Nanobody variants against an Alteromonadales STAS domain protein

A loop phenylalanine offers its aromatic ring to binders of this STAS domain-containing protein from Alteromonadales. The site also includes a patch of helical leucines and several charged residues.

Target sequence: MINLANAQAHKIVSLPNDFSGFAVDGFKDEFEGLVDTDTDFIILDFSKTEFIDSSGIGAVVFLYKRIEKKSHKLSLLNVTGQPFKLMNLLRVDKTIPFIDSI

Starting nanobody: EVQLVESGGGVVQPGGSLRLSCAASGFTFKSAINIWYRQAAGIERELIASIFSGLPPYYVDSVKGRFTISRDNSENTMYLQMNSLRAEDTGLYYCASIVVRRGPGPGLMEDYWGQGTLVTVSS

Predicted starting complex, target first:
């Protein structure tokens, strides 16, 4: 019998173009679901995201801490532009892995 | 013109205390992300504490419980209270502020930096 347990599953959430203020509040429930998911590998996809503010950074970091407490992994996909510059200044890239492909 | 000016550095014995100040002109701290960095000789500049509205202050583990970041919006000044200082706390301490606002291109984010104040912890 072939065991499919070695297939990797990722839970991917695509962030909007503007991940600030009100938009962050709209993702509250989805982020709670990511903490509770059975999947070991969680990805926030920044491919469309051109802008993030302090509330967006706070939400991402808070999510990371909760996922890591459950021994799951969070990665940030396709972080570029202003989100990259802000996260680099805040050393987020030293803590949360940035990836270019799944 | 925007300026950040650090002060309060100096020479102190292990176990001592210092209070660093960062005075801003040309903008207000209230809506900015405010950060203290330090840089010891030969190593990369390290974020050690940050504060921004609505969230508890963040500290790296090596300073947690010993350092306190705060700000006084009426004086437009940020502070770093450093207690129980150790030799490994020696370095150049920088304040920085990040102002994030909507806009296309380079207007989305501005970062401002002080020139640094030296802290030396030695017998």
């Amino acid at each position: 019998m072939i065991n499919l347990a070695n297939a990797q599953a990722h839970k991917i959430v695509s962030l909007p173009n503007d991940f600030s203020g009100f938009a962050v509040d709209g993702f509250k429930d989805e982020f709670e679901g990511l903490v509770d998911t059975d999947t070991d590998f969680i990805i926030l996809d920044f491919s469309k995201t051109e802008f993030i503010d302090s509330s967006g950074i706070g939400a991402v970091v808070f999510l990371y801490k909760r996922i890591e407490k459950k021994s799951h992994k969070l990665s940030l996909l396709n972080v570029t532009g202003q989100p990259f510059k802000l996260m680099n200044l805040l050393r987020v890239d030293k803590t949360i892995p940035f990836i270019d492909s799944i | 013109e925007v300026q950040l000016v650090e002060s309060g550095g100096g020479v102190v014995q292990p176990g001592g205390s210092l209070r660093l100040s960062c005075a801003a002109s040309g903008f207000t701290f209230k809506s900015a992300i405010n950060i203290w960095y330090r840089q010891a000789a030969g190593i990369e500049r390290e974020l050690i504490a940050s504060i921004f509205s609505g969230l508890p202050p963040y500290y790296v583990d090596s300073v947690k419980g010993r350092f306190t970041i705060s700000r006084d919006n009426s004086e437009n000044t940020m502070y770093l209270q450093m207690n129980s200082l150790r030799a490994e706390d020696t370095g150049l301490y920088y304040c920085a502020s990040i102002v994030v606002r909507r806009g296309p291109g380079p207007g989305l984010m501005e970062d401002y930096w002080g020139q640094g104040t030296l802290v030396t912890v030695s017998s």

All structures and binding effects here are computed, not measured, and may be mistaken. Numbering is sequential along each chain rather than by an antibody scheme. At the start, the binder's CDR3 spans target F51, L86 and L89, while CDR1 and the framework meet target L90. Each variant mutates the template, meaning the best binder design so far.

1. L108->M changes a CDR3 leucine that rests against target F51. Predicted binding is essentially unchanged, and the template is kept. Methionine meets the same ring, so the two similarly sized hydrophobic side chains appear interchangeable here.

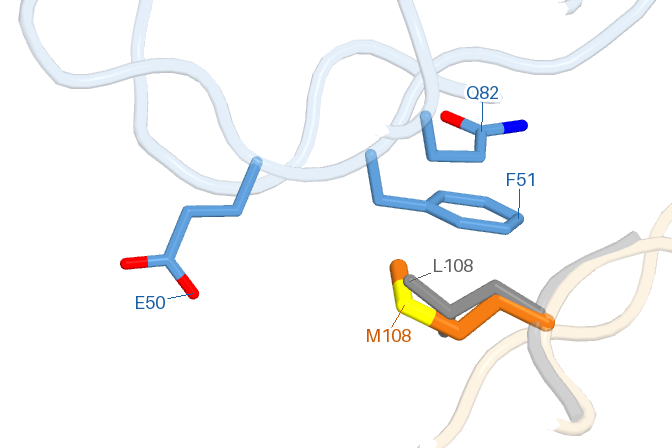
L108->M near target E50, F51 and Q82, with the old side chain gray, the new one orange and target residues blue. The close-ups each come from a single predicted structure, whose polar contacts are dashed; the description keeps to bonds found in a majority of the models.

2. F52->I/L108->E replaces a CDR2 ring touching target S54 and the leucine on target F51. The modelled interface improves, and this variant becomes the template. Binder I52 keeps target S54 and reaches L90, binder L55 gains target G58, and binder E108 only grazes target F51. A closer hydrophobic fit of CDR2 is a plausible reason, though neither mutation is tested alone.

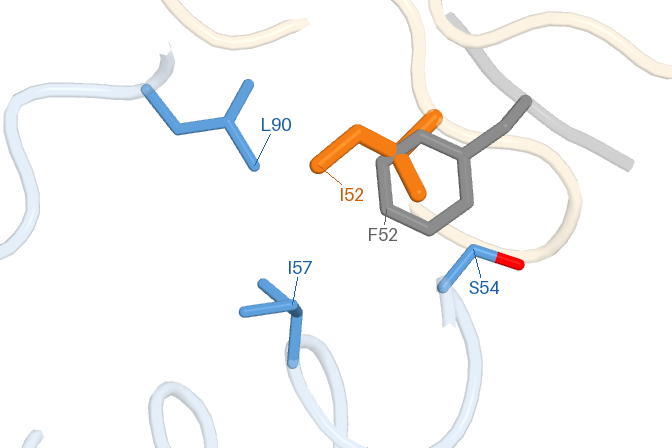
F52->I with target S54, I57 and L90.

3. I52->T/I98->D alters the isoleucine on target S54 and L90 and a CDR3 isoleucine on target L86 and L89. The predicted effect is strongly negative. No reliable binding arrangement emerges. Burying a carboxylate among leucines is probably costly, and threonine also offers less nonpolar surface, so either mutation could contribute.

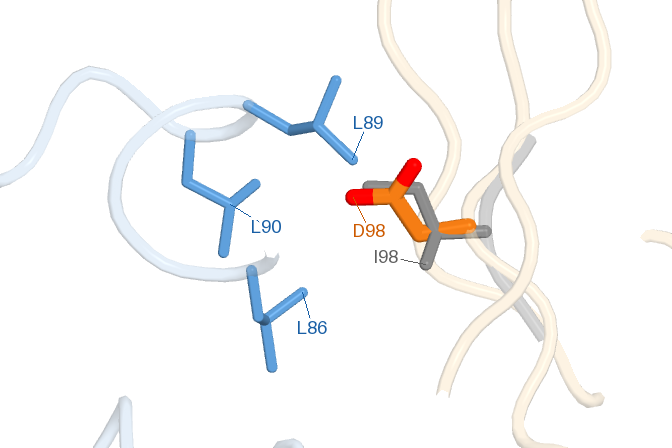
I98->D overlaid on the template's pose, with target L86, L89 and L90.

4. R101->M/R102->Y exchanges two CDR3 arginines. The first brushes target F51, while the second lies against that ring and hydrogen-bonds to target S20. This is a much poorer predicted binder. It cannot be placed with confidence, leaving its contacts unknown. Losing positive charge near target D18 may matter.

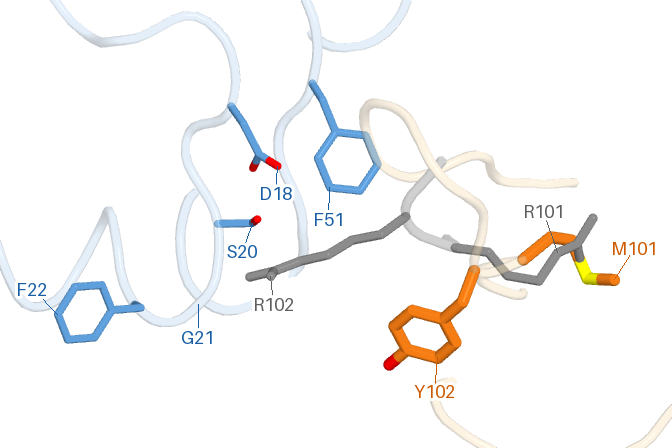
R101->M/R102->Y overlaid on the template's pose, with target D18, S20, G21, F22 and F51.

5. P106->G removes a CDR3 proline that skims target E50. The predicted effect is neutral, and the mutation is not carried forward. Glycine remains in marginal contact with E50. Binder G107 gains a backbone hydrogen bond to that residue, binder R102 hydrogen-bonds to target N17, and binder M109 reaches target L89. Greater loop flexibility may offset these additions.

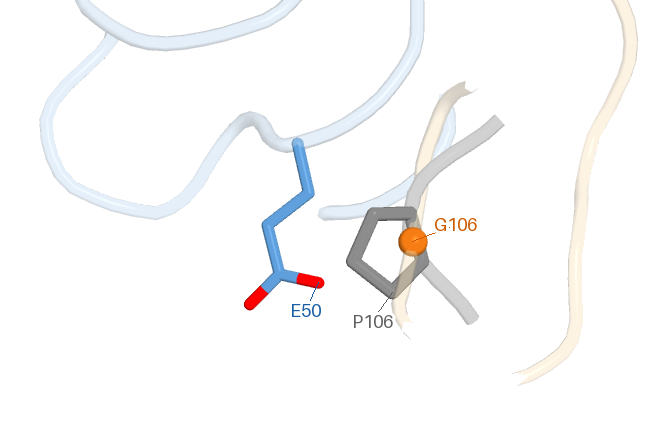
P106->G beside target E50.

6. R102->T/D111->G shortens the arginine on target S20 and F51 and removes a CDR3 side chain touching target L89. Together they are predicted to destabilize the complex severely. The binder's position becomes uncertain. In the starting model these residues form salt bridges with target D18 and K85, respectively, so lost charge complementarity is a possible cause.

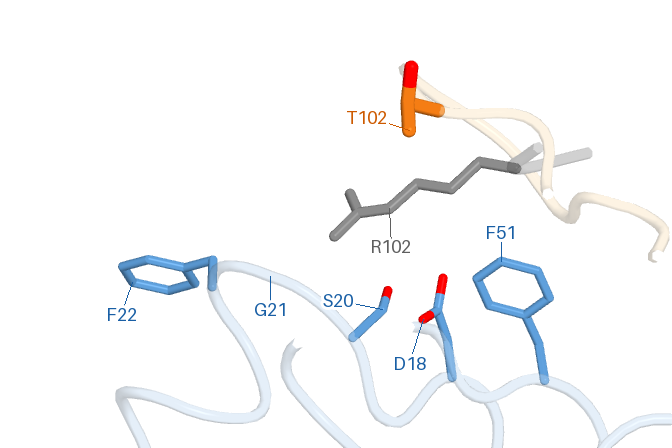
R102->T overlaid on the template's pose, with target D18, S20, G21, F22 and F51.

7. M109->Y puts a ring in place of the CDR3 methionine lying across target Q82, K85 and L86. The modelled interface deteriorates sharply. Tyrosine retains target K85 and L86 and trades Q82 for L89. That exchange hardly explains so large an effect, although a rigid ring may follow the helix surface less well than methionine.

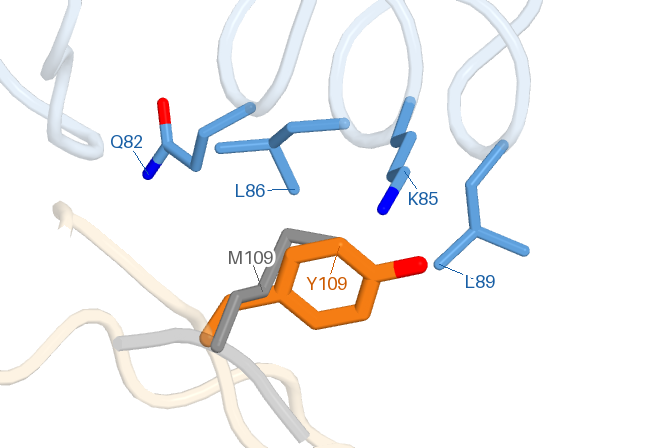
M109->Y with target Q82, K85, L86 and L89.

8. I35->V trims a CDR1 residue in contact with target L90. Predicted binding stays about level, so the template stands. Valine scarcely reaches that leucine, while binder V100 picks up target L86, perhaps in compensation.

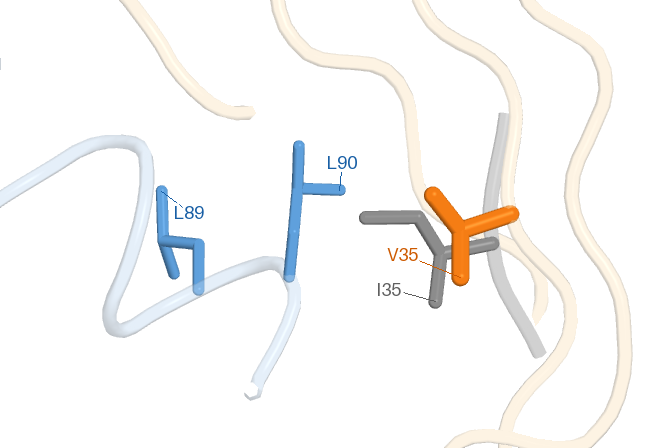
I35->V with target L89 and L90.

9. I98->T introduces a hydroxyl where isoleucine sits against target L86 and L89. It is predicted to impair binding greatly. The model yields no dependable pose. This single mutation isolates position 98 and suggests that the leucine patch needs a well-fitting nonpolar partner there.

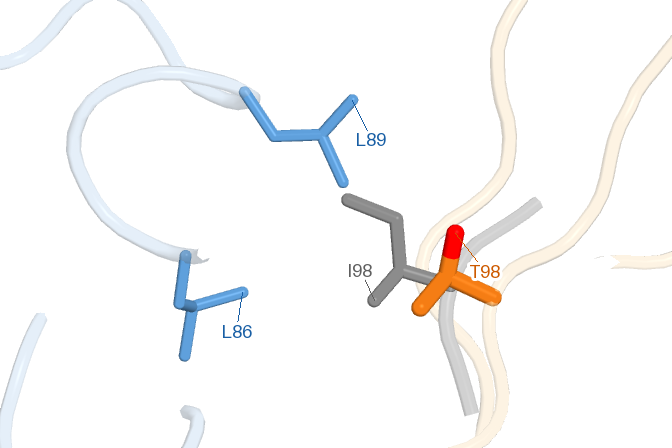
I98->T with target L86 and L89.

10. I33->A/I35->L changes two CDR1 isoleucines that meet target L90, the first also touching target S54. The result is a far poorer predicted binder. Its placement is unresolved. Alanine may leave a cavity and leucine's different branching may fit badly, but their effects cannot be separated.

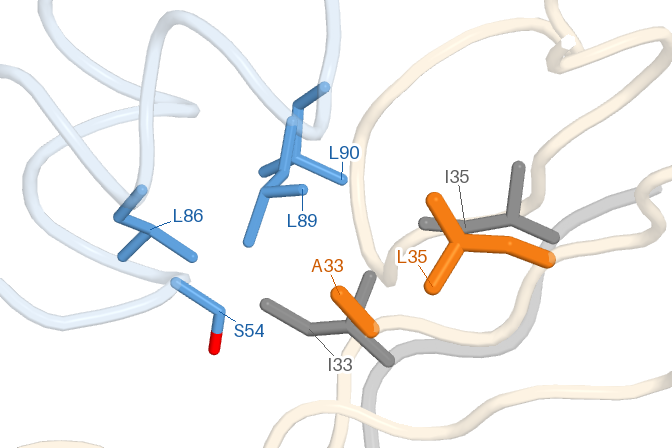
I33->A/I35->L with target S54, L86, L89 and L90.

11. R102->L substitutes a hydrophobic side chain for the arginine that bonds to target S20 and leans on F51. The predicted effect is heavily negative. No trustworthy complex is obtained. Leucine lacks arginine's reach, charge and hydrogen-bonding groups, and a need for that combination would also fit variants 4 and 6.

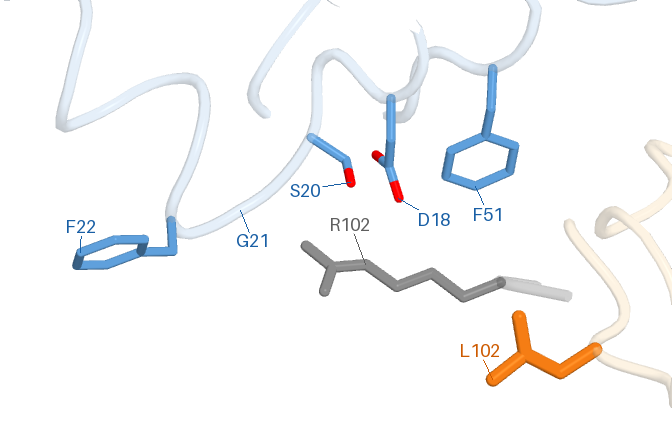
R102->L overlaid on the template's pose, with target D18, S20, G21, F22 and F51.

12. V100->E/G107->N changes a CDR3 valine on target F51 and D53 and a glycine just touching F51. The modelled interface deteriorates. Both new residues contact the ring, but binder E100 lies close to target D53, where like charges probably repel. Binder I52 loses target S54, and binder M109 leaves target K85 while gaining F51 and D53. The asparagine may share responsibility.

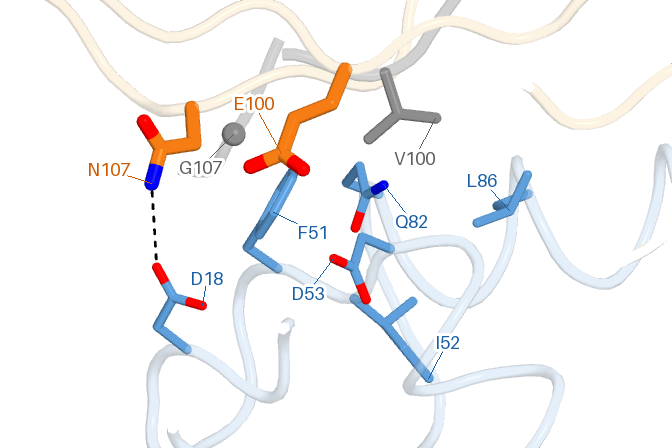
V100->E/G107->N with target D18, F51, I52, D53, Q82 and L86.

13. I98->H replaces the isoleucine on target L86 and L89 with an imidazole-bearing side chain. This is predicted to destabilize the complex markedly. New contacts cannot be assigned reliably. As with aspartate and threonine, a polar group seems ill-suited to these leucines.

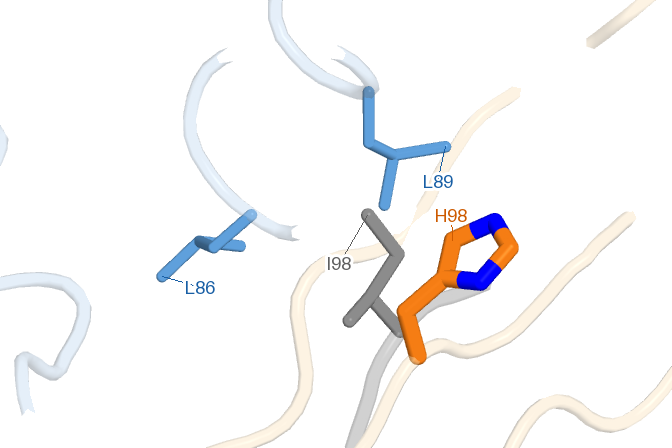
I98->H with target L86 and L89.

14. V100->F enlarges the valine that meets target F51 and D53. The variant is a better predicted binder and becomes the template. Phenylalanine keeps those partners and extends to target S54 and L86. Binder I98 gains target L90, while binder I52 loses target S54. The ring likely fills space between the target's loop and helices without bringing a charge near its aspartate.

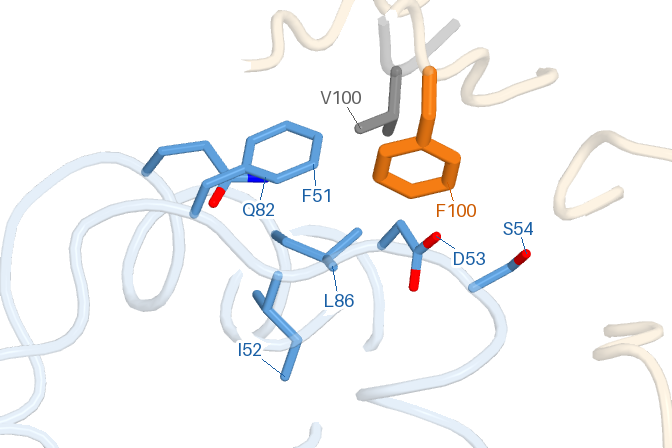
V100->F with target F51, I52, D53, S54, Q82 and L86.

15. F100->V/M109->S reverts the ring on target F51, D53, S54 and L86 and shortens the methionine on target Q82, K85 and L86. The pair is predicted to impair binding substantially. Valine retains only target F51 and D53, while serine touches target Q82 and makes a backbone hydrogen bond to K85. Binder I33 gains target L86 and binder I52 regains target S54, but binder L55 loses target V61 and F62. Withdrawing both mutated side chains from target L86 probably contributes.

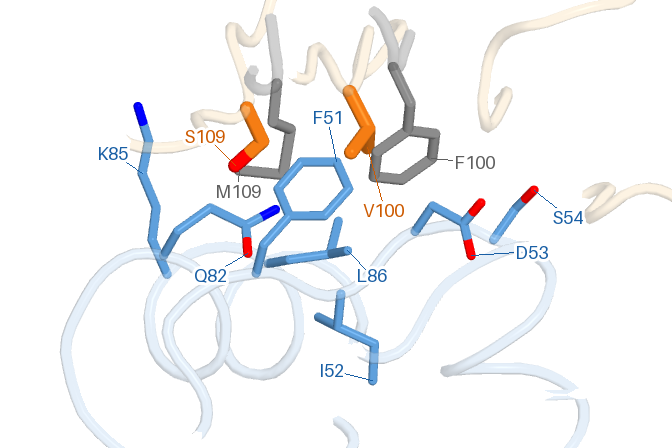
F100->V/M109->S with target F51, I52, D53, S54, Q82, K85 and L86.

16. I33->L moves the branch point of the side chain on target S54 and L90. The modelled interface deteriorates greatly. The binder shifts, with its new leucine meeting target L86, L89 and L90. Binder I52 and S53 gain target S54, and binder R102 settles against target D18. However, binder I35 and L47 lose target L90, and binder Y37 loses its hydrogen bond to the target L89 backbone. The altered shape seems to dislodge these neighbors.

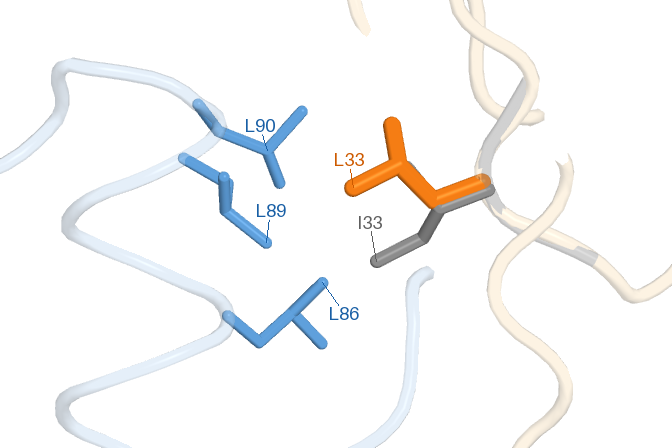
I33->L with target L86, L89 and L90, the old binder overlaid on the new pose.

The best design overall is variant 14, which carries F52->I/V100->F/L108->E. It is a far better predicted binder than the start, with a confidently modelled interface.

Final sequence: EVQLVESGGGVVQPGGSLRLSCAASGFTFKSAINIWYRQAAGIERELIASIISGLPPYYVDSVKGRFTISRDNSENTMYLQMNSLRAEDTGLYYCASIVFRRGPGPGEMEDYWGQGTLVTVSS

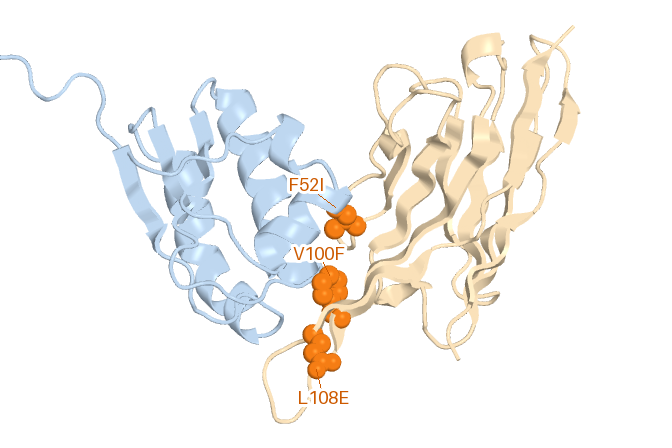
The final complex, with the target pale blue, the binder pale orange and side chains that differ from the start as orange spheres.

The predictions favor closely fitted hydrophobic cover over target L86, L89 and L90, supplied by binder I33 and I98 with support from I35, L47 and I52. They prefer phenylalanine at binder position 100, bridging target F51 and L86, flexible methionine at 109, and arginine at 102, which pairs with target D18. The best model also has binder L55 on target G58, V61 and F62, a salt bridge from binder D111 to target K85, and framework hydrogen bonds from Y37 and R45. Binder positions 106 and 108 appear more permissive, and 35 accepts valine. On the binder, the predictions argue against polar residues at 98, replacing R102, tyrosine at 109, reshaping I33 even to leucine, and probably negative charge at 100.